The starting design is a 65-residue minibinder that lays two helices across the strands of its target, a DUF4440 domain-containing protein from Rhodobacterales, and reaches into the neighbouring loops.

Target sequence: MSAPTPEDFHRRFAALWAARDAEALSELLAQDATMLTLTGLWCEGRKEILAALKAELSGAFARSRLVTGKTDLRPLGPGATLVHQRFVLSGLVDAEGRDAGRIGAVLTAVLLARKAGSDAVTLHFTVVEG

Starting design: MSESFREIAEKLEKQFEKSMDKMEELIERVVGGDPEEREELEKILEEMREQFPKQIEFLIKRFER

Structure prediction before any mutation:
Amino acid sequence: MSAPTPEDFHRRFAALWAARDAEALSELLAQDATMLTLTGLWCEGRKEILAALKAELSGAFARSRLVTGKTDLRPLGPGATLVHQRFVLSGLVDAEGRDAGRIGAVLTAVLLARKAGSDAVTLHFTVVEG
Amino acid sequence: MSESFREIAEKLEKQFEKSMDKMEELIERVVGGDPEEREELEKILEEMREQFPKQIEFLIKRFER
């Protein structure tokens, strides 16, 4: 899959999250990337990232969607960008399977330029409240 | 073996710290000497750290049932 531009990264991530495409999501990150997932799991390397995403998208967040909020792109230097993206995480369910509404989430990633687009070398993905 | 509330919180804290350390490492390696850009990035990192206790509380509540 071709890599997105830094400006498009958050849209691609949200679309693939909605599609439950853990493999394509993992390919947004470099082979040796690191990630902190929404459930607080630290992953090293694309293999661990893929396994964690599969678990989250088939379990706790199986019906969730990421609604785009504020996008903040910051240049770090030649060929490097920090993305600080706010989302509304909707489609949450409680332990009884009932609608639990929505909550904030934040994605912060360092993207490095590739020949076409970019990939993330680290991604910090957390829920936020209040 | 069941984990206590404290053990779960400590595990999450260690995971968060690994991620913050990596983020800071990468930012420091690639950011030039521009003081204004560094200040803005440090604000983002500080906001992430300030949300950490609430994130742990949320995760434990959600997954402890």
């Amino acid at each position: 899959m071709s890599a997105p531009t830094p400006e498009d990264f958050h849209r691609r991530f949200a679309a693939l999250w909605a599609a439950r495409d853990a493999e394509a999501l993992s390919e947004l990150l470099a082979q040796d990337a690191t990630m902190l997932t929404l459930t607080g799991l630290w992953c090293e390397g694309r293999k661990e990232i893929l396994a964690a995403l599969k678990a989250e998208l088939s379990g706790a967040f199986a019906r969730s969607r990421l609604v785009t909020g504020k996008t903040d792109l910051r240049p770090l230097g030649p060929g490097a960008t920090l993305v600080h993206q706010r989302f509304v995480l909707s489609g949450l369910v409680d332990a009884e399977g009932r609608d639990a509404g929505r909550i904030g989430a934040v994605l912060t990633a360092v993207l490095l330029a590739r020949k076409a687009g970019s990939d993330a070398v680290t991604l910090h993905f957390t829920v936020v409240e209040g | 073996m069941s984990e206590s509330f404290r053990e779960i919180a400590e595990k999450l804290e260690k995971q968060f710290e690994k991620s913050m350390d990596k983020m800071e490492e990468l930012i420091e390696r690639v950011v030039g000497g521009d003081p204004e850009e560094r200040e803005e990035l440090e604000k983002i990192l500080e906001e992430m750290r300030e949300q950490f206790p609430k994130q742990i509380e949320f995760l434990i509540k959600r997954f402890e049932r």

Every structure and outcome here is predicted by a model, and none comes from an experiment.

On the binder's first helix, Gln15, Lys18, Ser19 and Lys22 gather around target Trp42, and Ser19 hydrogen-bonds to target His124. On the second, Glu40 forms a salt bridge with target Arg74, while Phe58, Leu59 and Phe63 cover the far end of the site. We compare each design with the parent sequence, meaning the best one so far, and every replacement is in the binder.

We begin with Lys18Gly/Glu40Phe, which scores far below the parent sequence. The model cannot place it with confidence, so we can only reason from the old contacts. Glycine removes the side chain that lies against target Trp42 and tends to loosen a helix, while phenylalanine cannot keep the salt bridge to target Arg74.

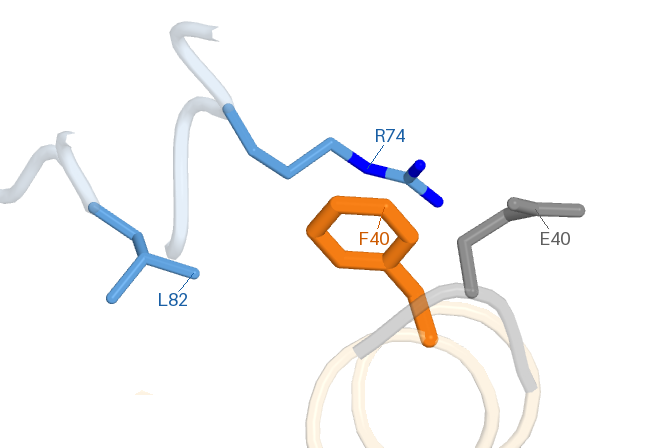
Glu40Phe beside target Arg74 and Leu82, with the old side chain in gray, the new one in orange and target residues in blue. Here and below, any dashes link polar atoms that lie close in one sampled model; a bond that most other predictions lack is treated as absent in the text.

Phe16Leu/Lys22Leu/Leu26Phe/Arg65Lys is much less likely to bind, by the model, and has no reliable placement. In the parent sequence, Phe16 meets target His124, Lys22 meets target Trp42, and Leu26 rests on target Val121 and Thr122. Reshaping this face of the first helix probably matters more than replacing Arg65, which has no lasting contact.

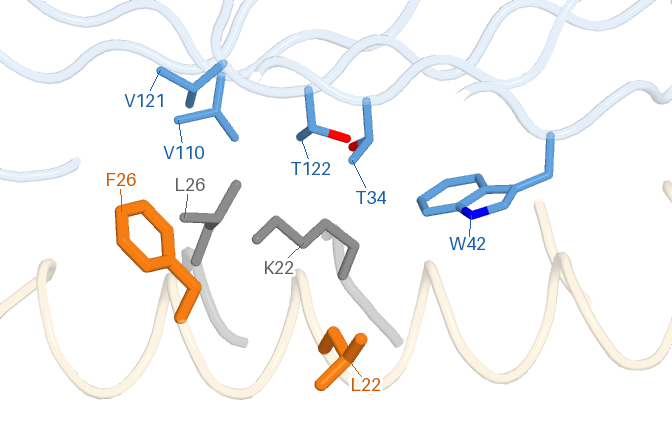
Leu26Phe and Lys22Leu, overlaid on the parent's pose, near target Trp42, Val110, Val121 and Thr122.

With Phe58Glu/Leu59Gln, the design falls far below the parent sequence. Phe58 normally covers target Ile103 and Val127, and Leu59 touches target Thr39. Charged or polar side chains are costly to bury against such surfaces, which may be why no dependable complex emerges.

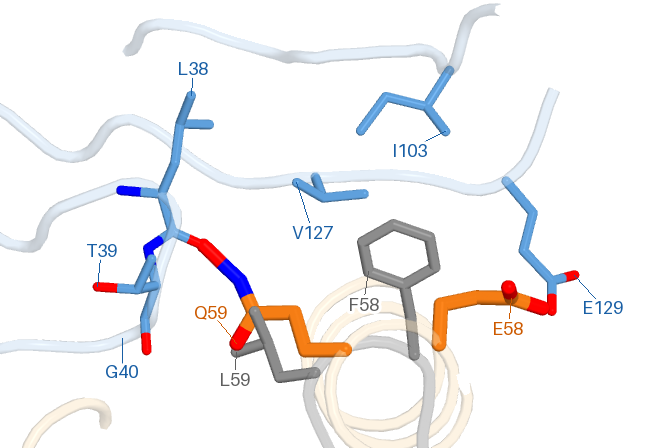
Leu59Gln and Phe58Glu with target Thr39, Ile103 and Val127.

Next, Ser19Asn/Lys22Phe/Leu26Met/Phe58Trp also scores far lower, and its position is uncertain. All four residues are at the interface. Ser19 fits against target Leu36 and Trp42 while bonding to His124, so asparagine may crowd that spot, though the new rings at binder positions 22 and 58 could be just as disruptive.

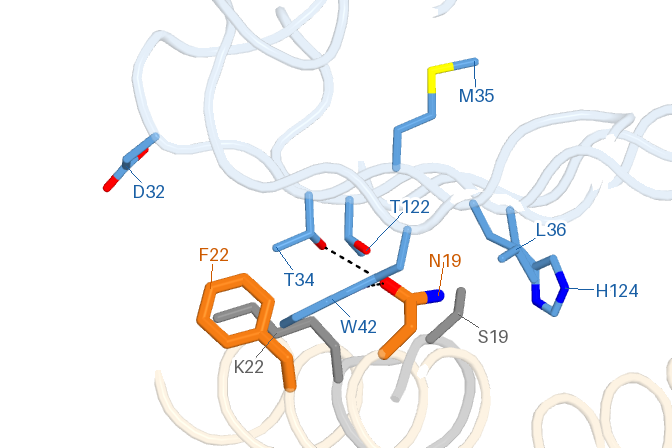
Ser19Asn and Lys22Phe among target Leu36, Trp42, Thr122 and His124.

The model rates Met48Ala/Lys54Arg/Phe58Met/Leu59Tyr much less likely to bind and finds no convincing arrangement for it. Alanine probably cannot fill the space Met48 occupies against target Thr108 and His124. The design also gives up the ring at position 58 and adds bulk beside target Thr39, so the cause remains open.

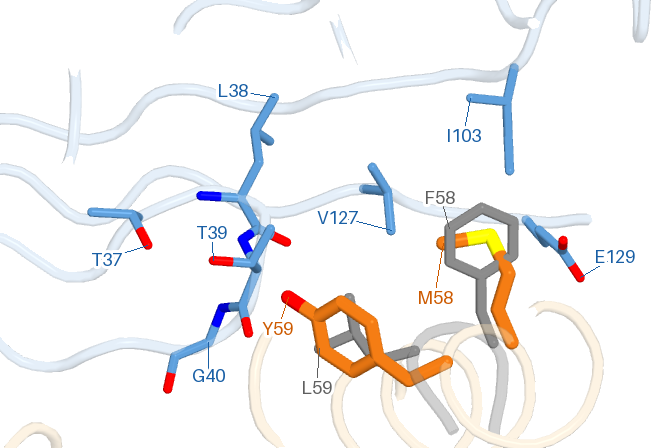
Leu59Tyr and Phe58Met, overlaid on the parent's pose, near target Thr39, Ile103 and Val127.

Gln15Met/Met20Gln/Ile27Glu/Phe63Ile lands far below the parent sequence, without a trustworthy structure. Methionine cannot reproduce the hydrogen bond from Gln15 to the backbone of target Trp42, and Glu27 would put a charge against target Leu82. The side chains facing target His124, Thr39 and Ala60 change too, and any of these differences may contribute.

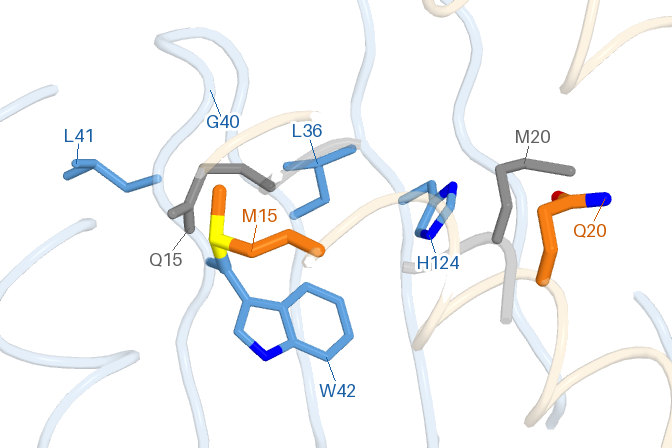
Gln15Met and Met20Gln with target Gly40, Trp42 and His124.

Gln15Asn/Lys22Arg scores above the parent sequence, and both replacements are carried forward. The shorter amide of Asn15 stays against target Trp42, but its hydrogen bond moves from that residue's backbone to the backbone of target Gly40. Arg22 keeps the Trp42 contact and also reaches target Thr122. Each preserves the old chemistry with a different reach, and either could account for the gain.

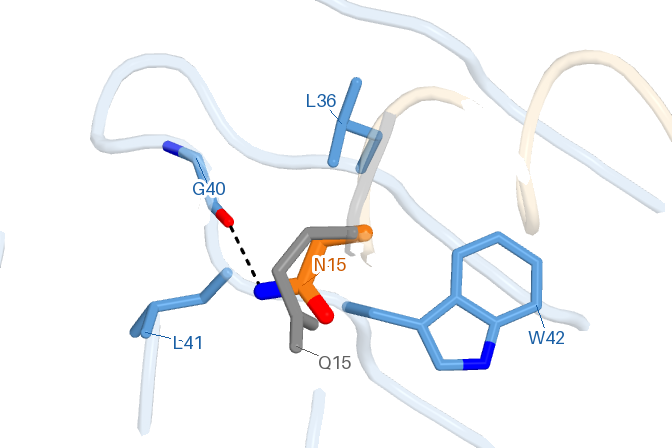
Gln15Asn beside target Gly40 and Trp42.

Asn15Ser/Leu26Ser/Gln51Leu/Gln55Leu is predicted to be far less likely to bind than this new parent, and the model cannot settle on how it sits. Ser15 may be too short to reach target Gly40, and Ser26 offers little to cover target Val110, Val121 and Thr122. The effect of replacing the glutamines along target Thr126 to Val128 cannot be separated out.

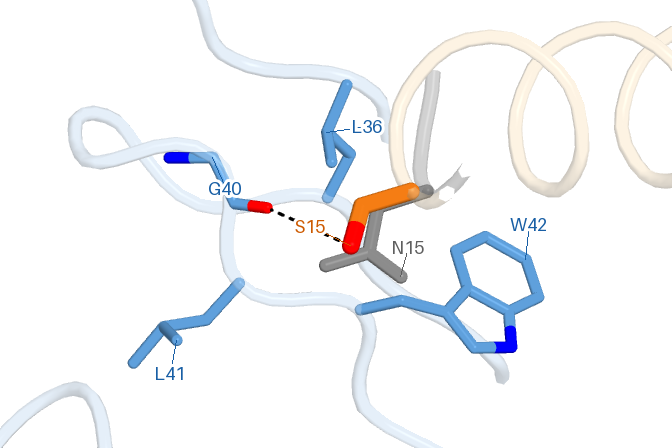
Asn15Ser near target Gly40 and Trp42.

Glu42Asp/Gln51Asn scores about level with the parent sequence and is not kept. Binder position 42 has no persistent contact in either form, and Asn51 touches target Val128 as glutamine does. Shortening these side chains seems to cost little.

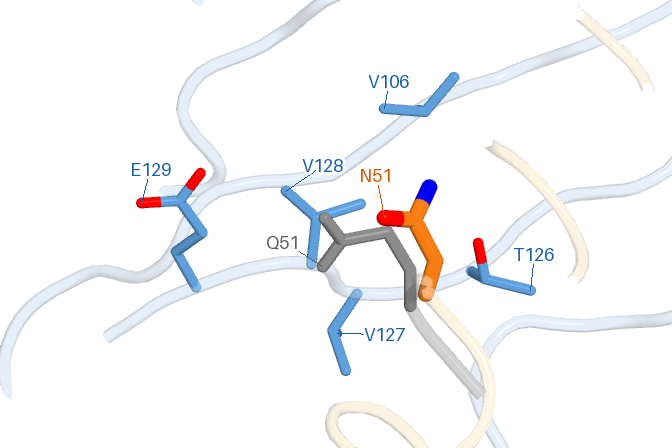
Gln51Asn alongside target Thr126, Val127 and Val128.

Val30Ala/Leu41Ala/Gln51Asn/Gln55Leu is more likely to bind, by the model, and becomes the parent sequence. The replaced residues' own contacts do not explain why. Ala30 keeps target Leu76 but loses Ala80, Ala41 only grazes target Leu76 and Leu82, Asn51 stays on target Val128, and Leu55 makes just glancing contacts.

Elsewhere, binder Arg22 leaves target Thr122, but binder Glu37 now meets target Leu76 and hydrogen-bonds to the backbone of Gly77, and binder Ile44 gains target Leu82. The smaller alanines may let their neighbours settle closer, although no single replacement can take the credit.

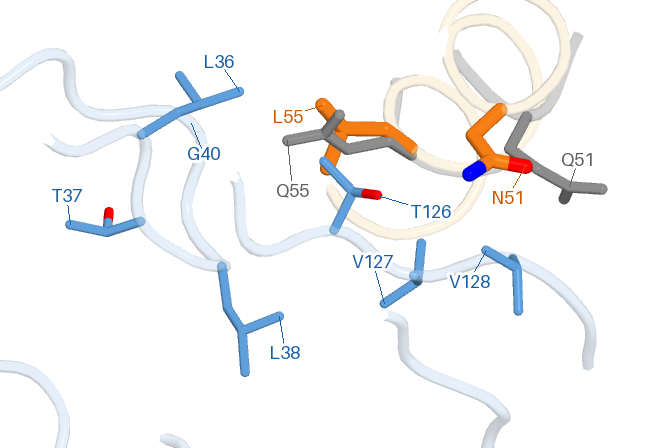
Gln55Leu and Gln51Asn with target Leu38, Thr126, Val127 and Val128.

Lys18Arg/Arg22Glu/Ala30Ile/Ile44Leu scores below the parent sequence. All four positions keep their partners, and Ile30 even regains target Ala80. However, binder Glu37 loses its hold on target Pro75, Leu76 and Gly77. Bulk at position 30 may push that region apart, outweighing the contacts gained elsewhere.

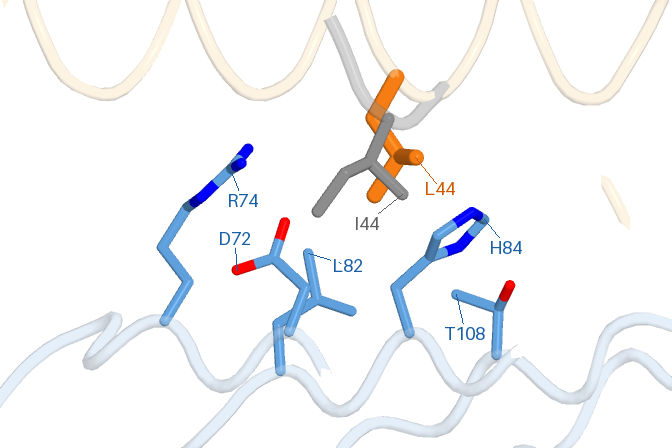
Ile44Leu near target Arg74, Leu82 and His84.

For Ile27Glu/Met48Gln/Asn51Val/Phe58Val, the predicted chance of binding drops sharply. Glu27 loses target Leu82, and Gln48 trades packing against target Thr108 and His124 for a hydrogen bond to Thr108. Val51 leaves target Val128, and Val58 no longer reaches target Phe61 or Ile103. The new hydrogen bond apparently cannot repay so much lost packing, particularly as the bond from binder Glu37 goes too.

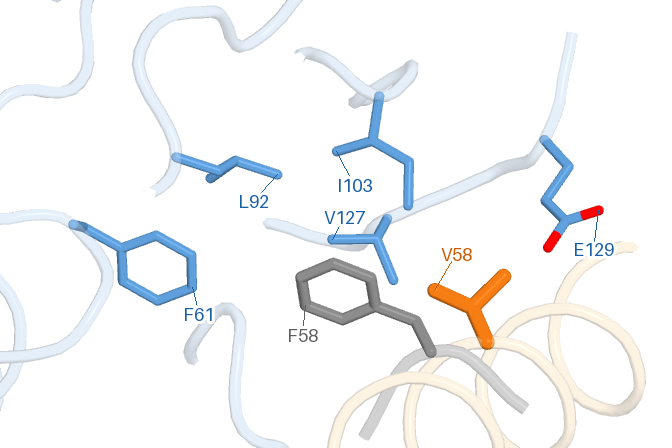
Phe58Val with target Phe61, Ile103, Val127 and Glu129.

Glu37Ile/Lys54Glu comes out about even, so the parent sequence stays. Ile37 touches target Leu76 without the bond to Gly77, and Glu54 leaves target Val128. Meanwhile, binder Ile8 and Lys11 pick up contacts along target Thr39 to Leu41. These may compensate, but the result cautions us against treating the Glu37 hydrogen bond as essential.

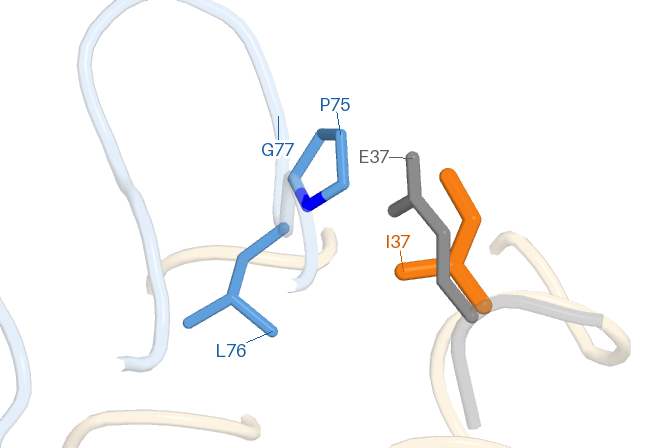
Glu37Ile beside target Pro75, Leu76 and Gly77.

Lys54Ala/Leu59Val scores above the parent sequence and takes its place. Ala54 lies against target Val127 as well as Val128, and Val59 keeps target Thr39. Binder Leu55 gains target Gly40, while binder Phe58 gives up target Ile103. Compact nonpolar side chains plausibly help this end of the helix nestle against the target, though we see the two only together.

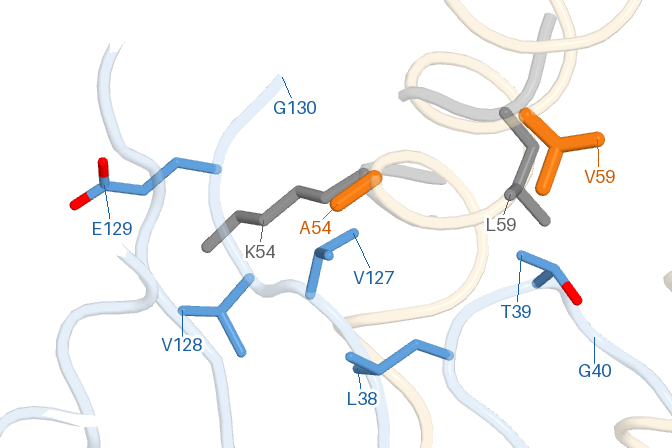
Lys54Ala and Leu59Val with target Thr39, Gly40, Val127 and Val128.

By the model, Met23Glu/Glu40Ser/Phe58Tyr/Phe63Thr is far less likely to bind. The binder shifts, Tyr58 moves off target Phe61 and Val127, and Thr63 loses target Thr39 and Ala60. Glu23 still meets target Thr108 and Thr122, but probably pays for burying a charge in the middle of the interface. Ser40 holds target Arg74 by hydrogen bonding in place of the salt bridge.

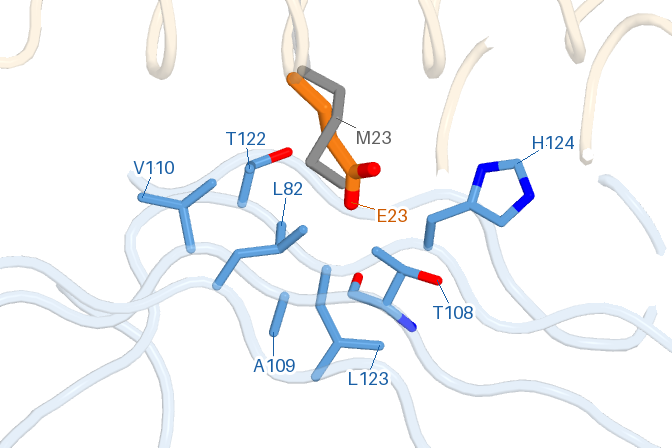
Met23Glu among target Thr108, Val110, Thr122 and His124.

Leu26Val/Glu40Ser scores much like the parent sequence and is not adopted. Val26 keeps target Val121 and Thr122 and adds Val110, while Ser40 again hydrogen-bonds to target Arg74. The salt bridge therefore looks dispensable here, which suggests that the previous design suffers mainly from its other replacements.

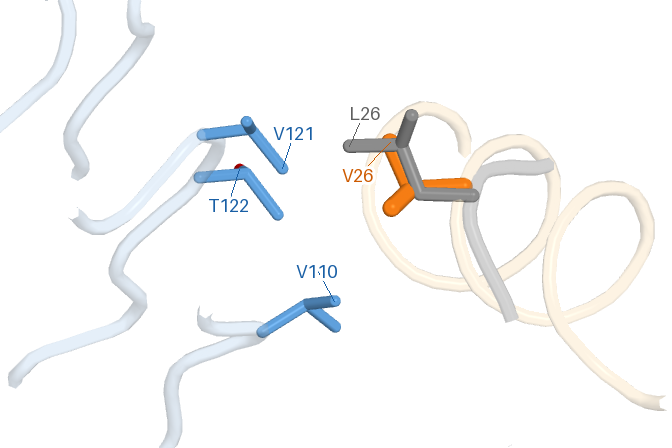
Leu26Val against target Val110, Val121 and Thr122.

Met23Tyr/Phe58Asp scores far below the parent sequence, with no clear binding position. A rigid tyrosine may not fit where flexible methionine lies on target Thr108 and Thr122. Aspartate, short and charged, is also an unlikely substitute for a ring against target Phe61 and Val127.

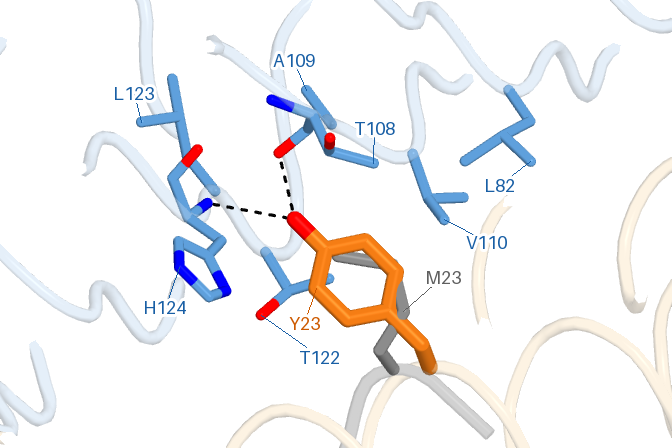
Met23Tyr near target Thr108, Thr122 and His124.

Leu26Ile/Ala54Val leaves the predicted likelihood of binding essentially unchanged, and the parent sequence stands. Ile26 adds target Val110 and Val54 adds target Glu129, while binder Glu47 loses its hydrogen bond to target His84. Both positions seem to accept a similar nonpolar residue, but the extra contacts bring no evident advantage.

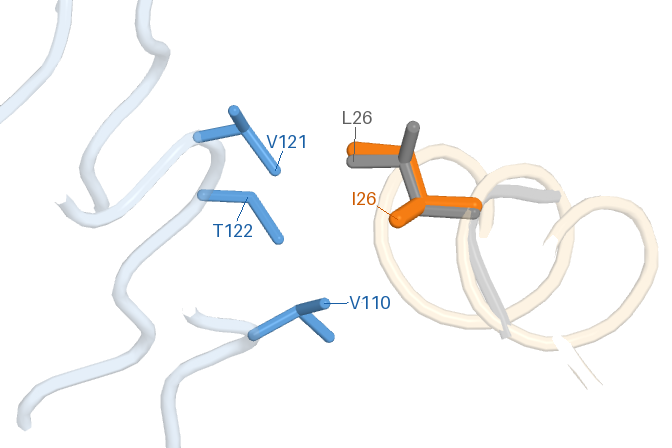
Leu26Ile beside target Val110, Val121 and Thr122.

Ser19Met/Val31Leu/Glu47Ala/Met48Gly falls far below the parent sequence and cannot be positioned reliably. It removes the side chains that hydrogen-bond to target His124 and His84, along with the methionine covering target Thr108 and His124. Glycine may also weaken the second helix. Val31 only brushes the target, so its replacement is a less obvious suspect.

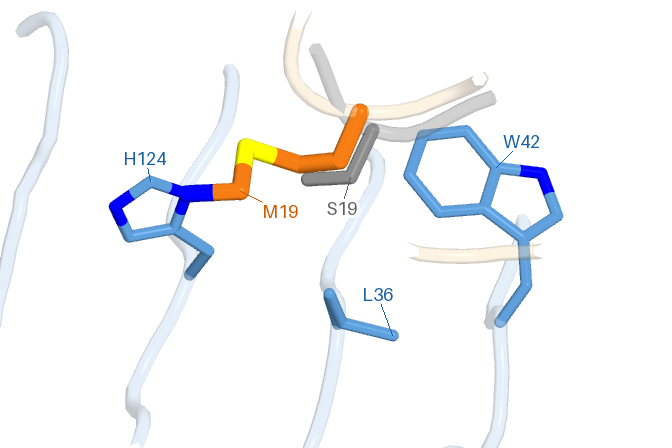
Ser19Met with target Leu36, Trp42 and His124.

The best design overall thus carries Gln15Asn/Lys22Arg/Val30Ala/Leu41Ala/Gln51Asn/Lys54Ala/Gln55Leu/Leu59Val, and it scores far above the starting design.

Final sequence: MSESFREIAEKLEKNFEKSMDRMEELIERAVGGDPEEREEAEKILEEMRENFPALIEFVIKRFER

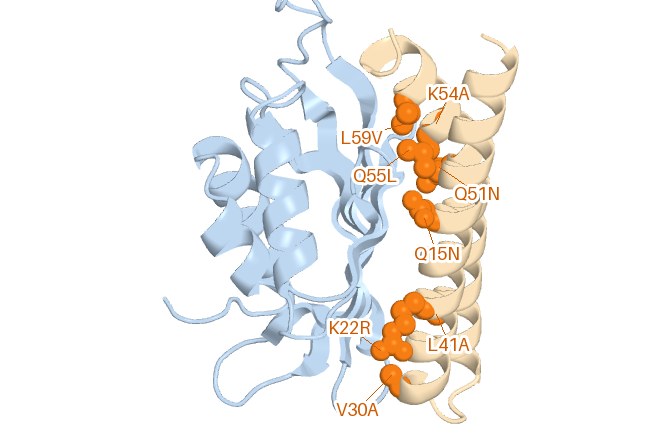
The whole final complex, with the target in pale blue, the binder in pale orange and side chains that differ from the start as orange spheres.

So what does this target want from a binder? The predictions favor a nonpolar core across its strands, with binder Met23 and Met48 over target Thr108, Ile27 and Ile44 over target Leu82, and leucine, valine or isoleucine at position 26. Around target Trp42 they favor an amide at binder position 15 that can reach the backbone, a small Ser19 bonded to target His124, and long basic side chains at 18 and 22. At the far end they favor binder Phe58 on target Phe61 and Val127, and Phe63 on target Thr39 and Ala60.

Around these anchors, the predictions lean toward compact residues, namely alanine at binder positions 30, 41 and 54 and valine at 59, accompanied by Asn51 and Leu55. Either glutamate or serine at 40 can partner target Arg74. The predictions disfavor designs that put a charge at 23, 27 or 58, enlarge Ser19, shrink Met48 or bring glycine into a helix, and every design that replaces Phe58 scores far lower. Since replacements always come in groups, these preferences are inferences, but together they favor keeping the hydrophobic anchors and trimming the side chains around them.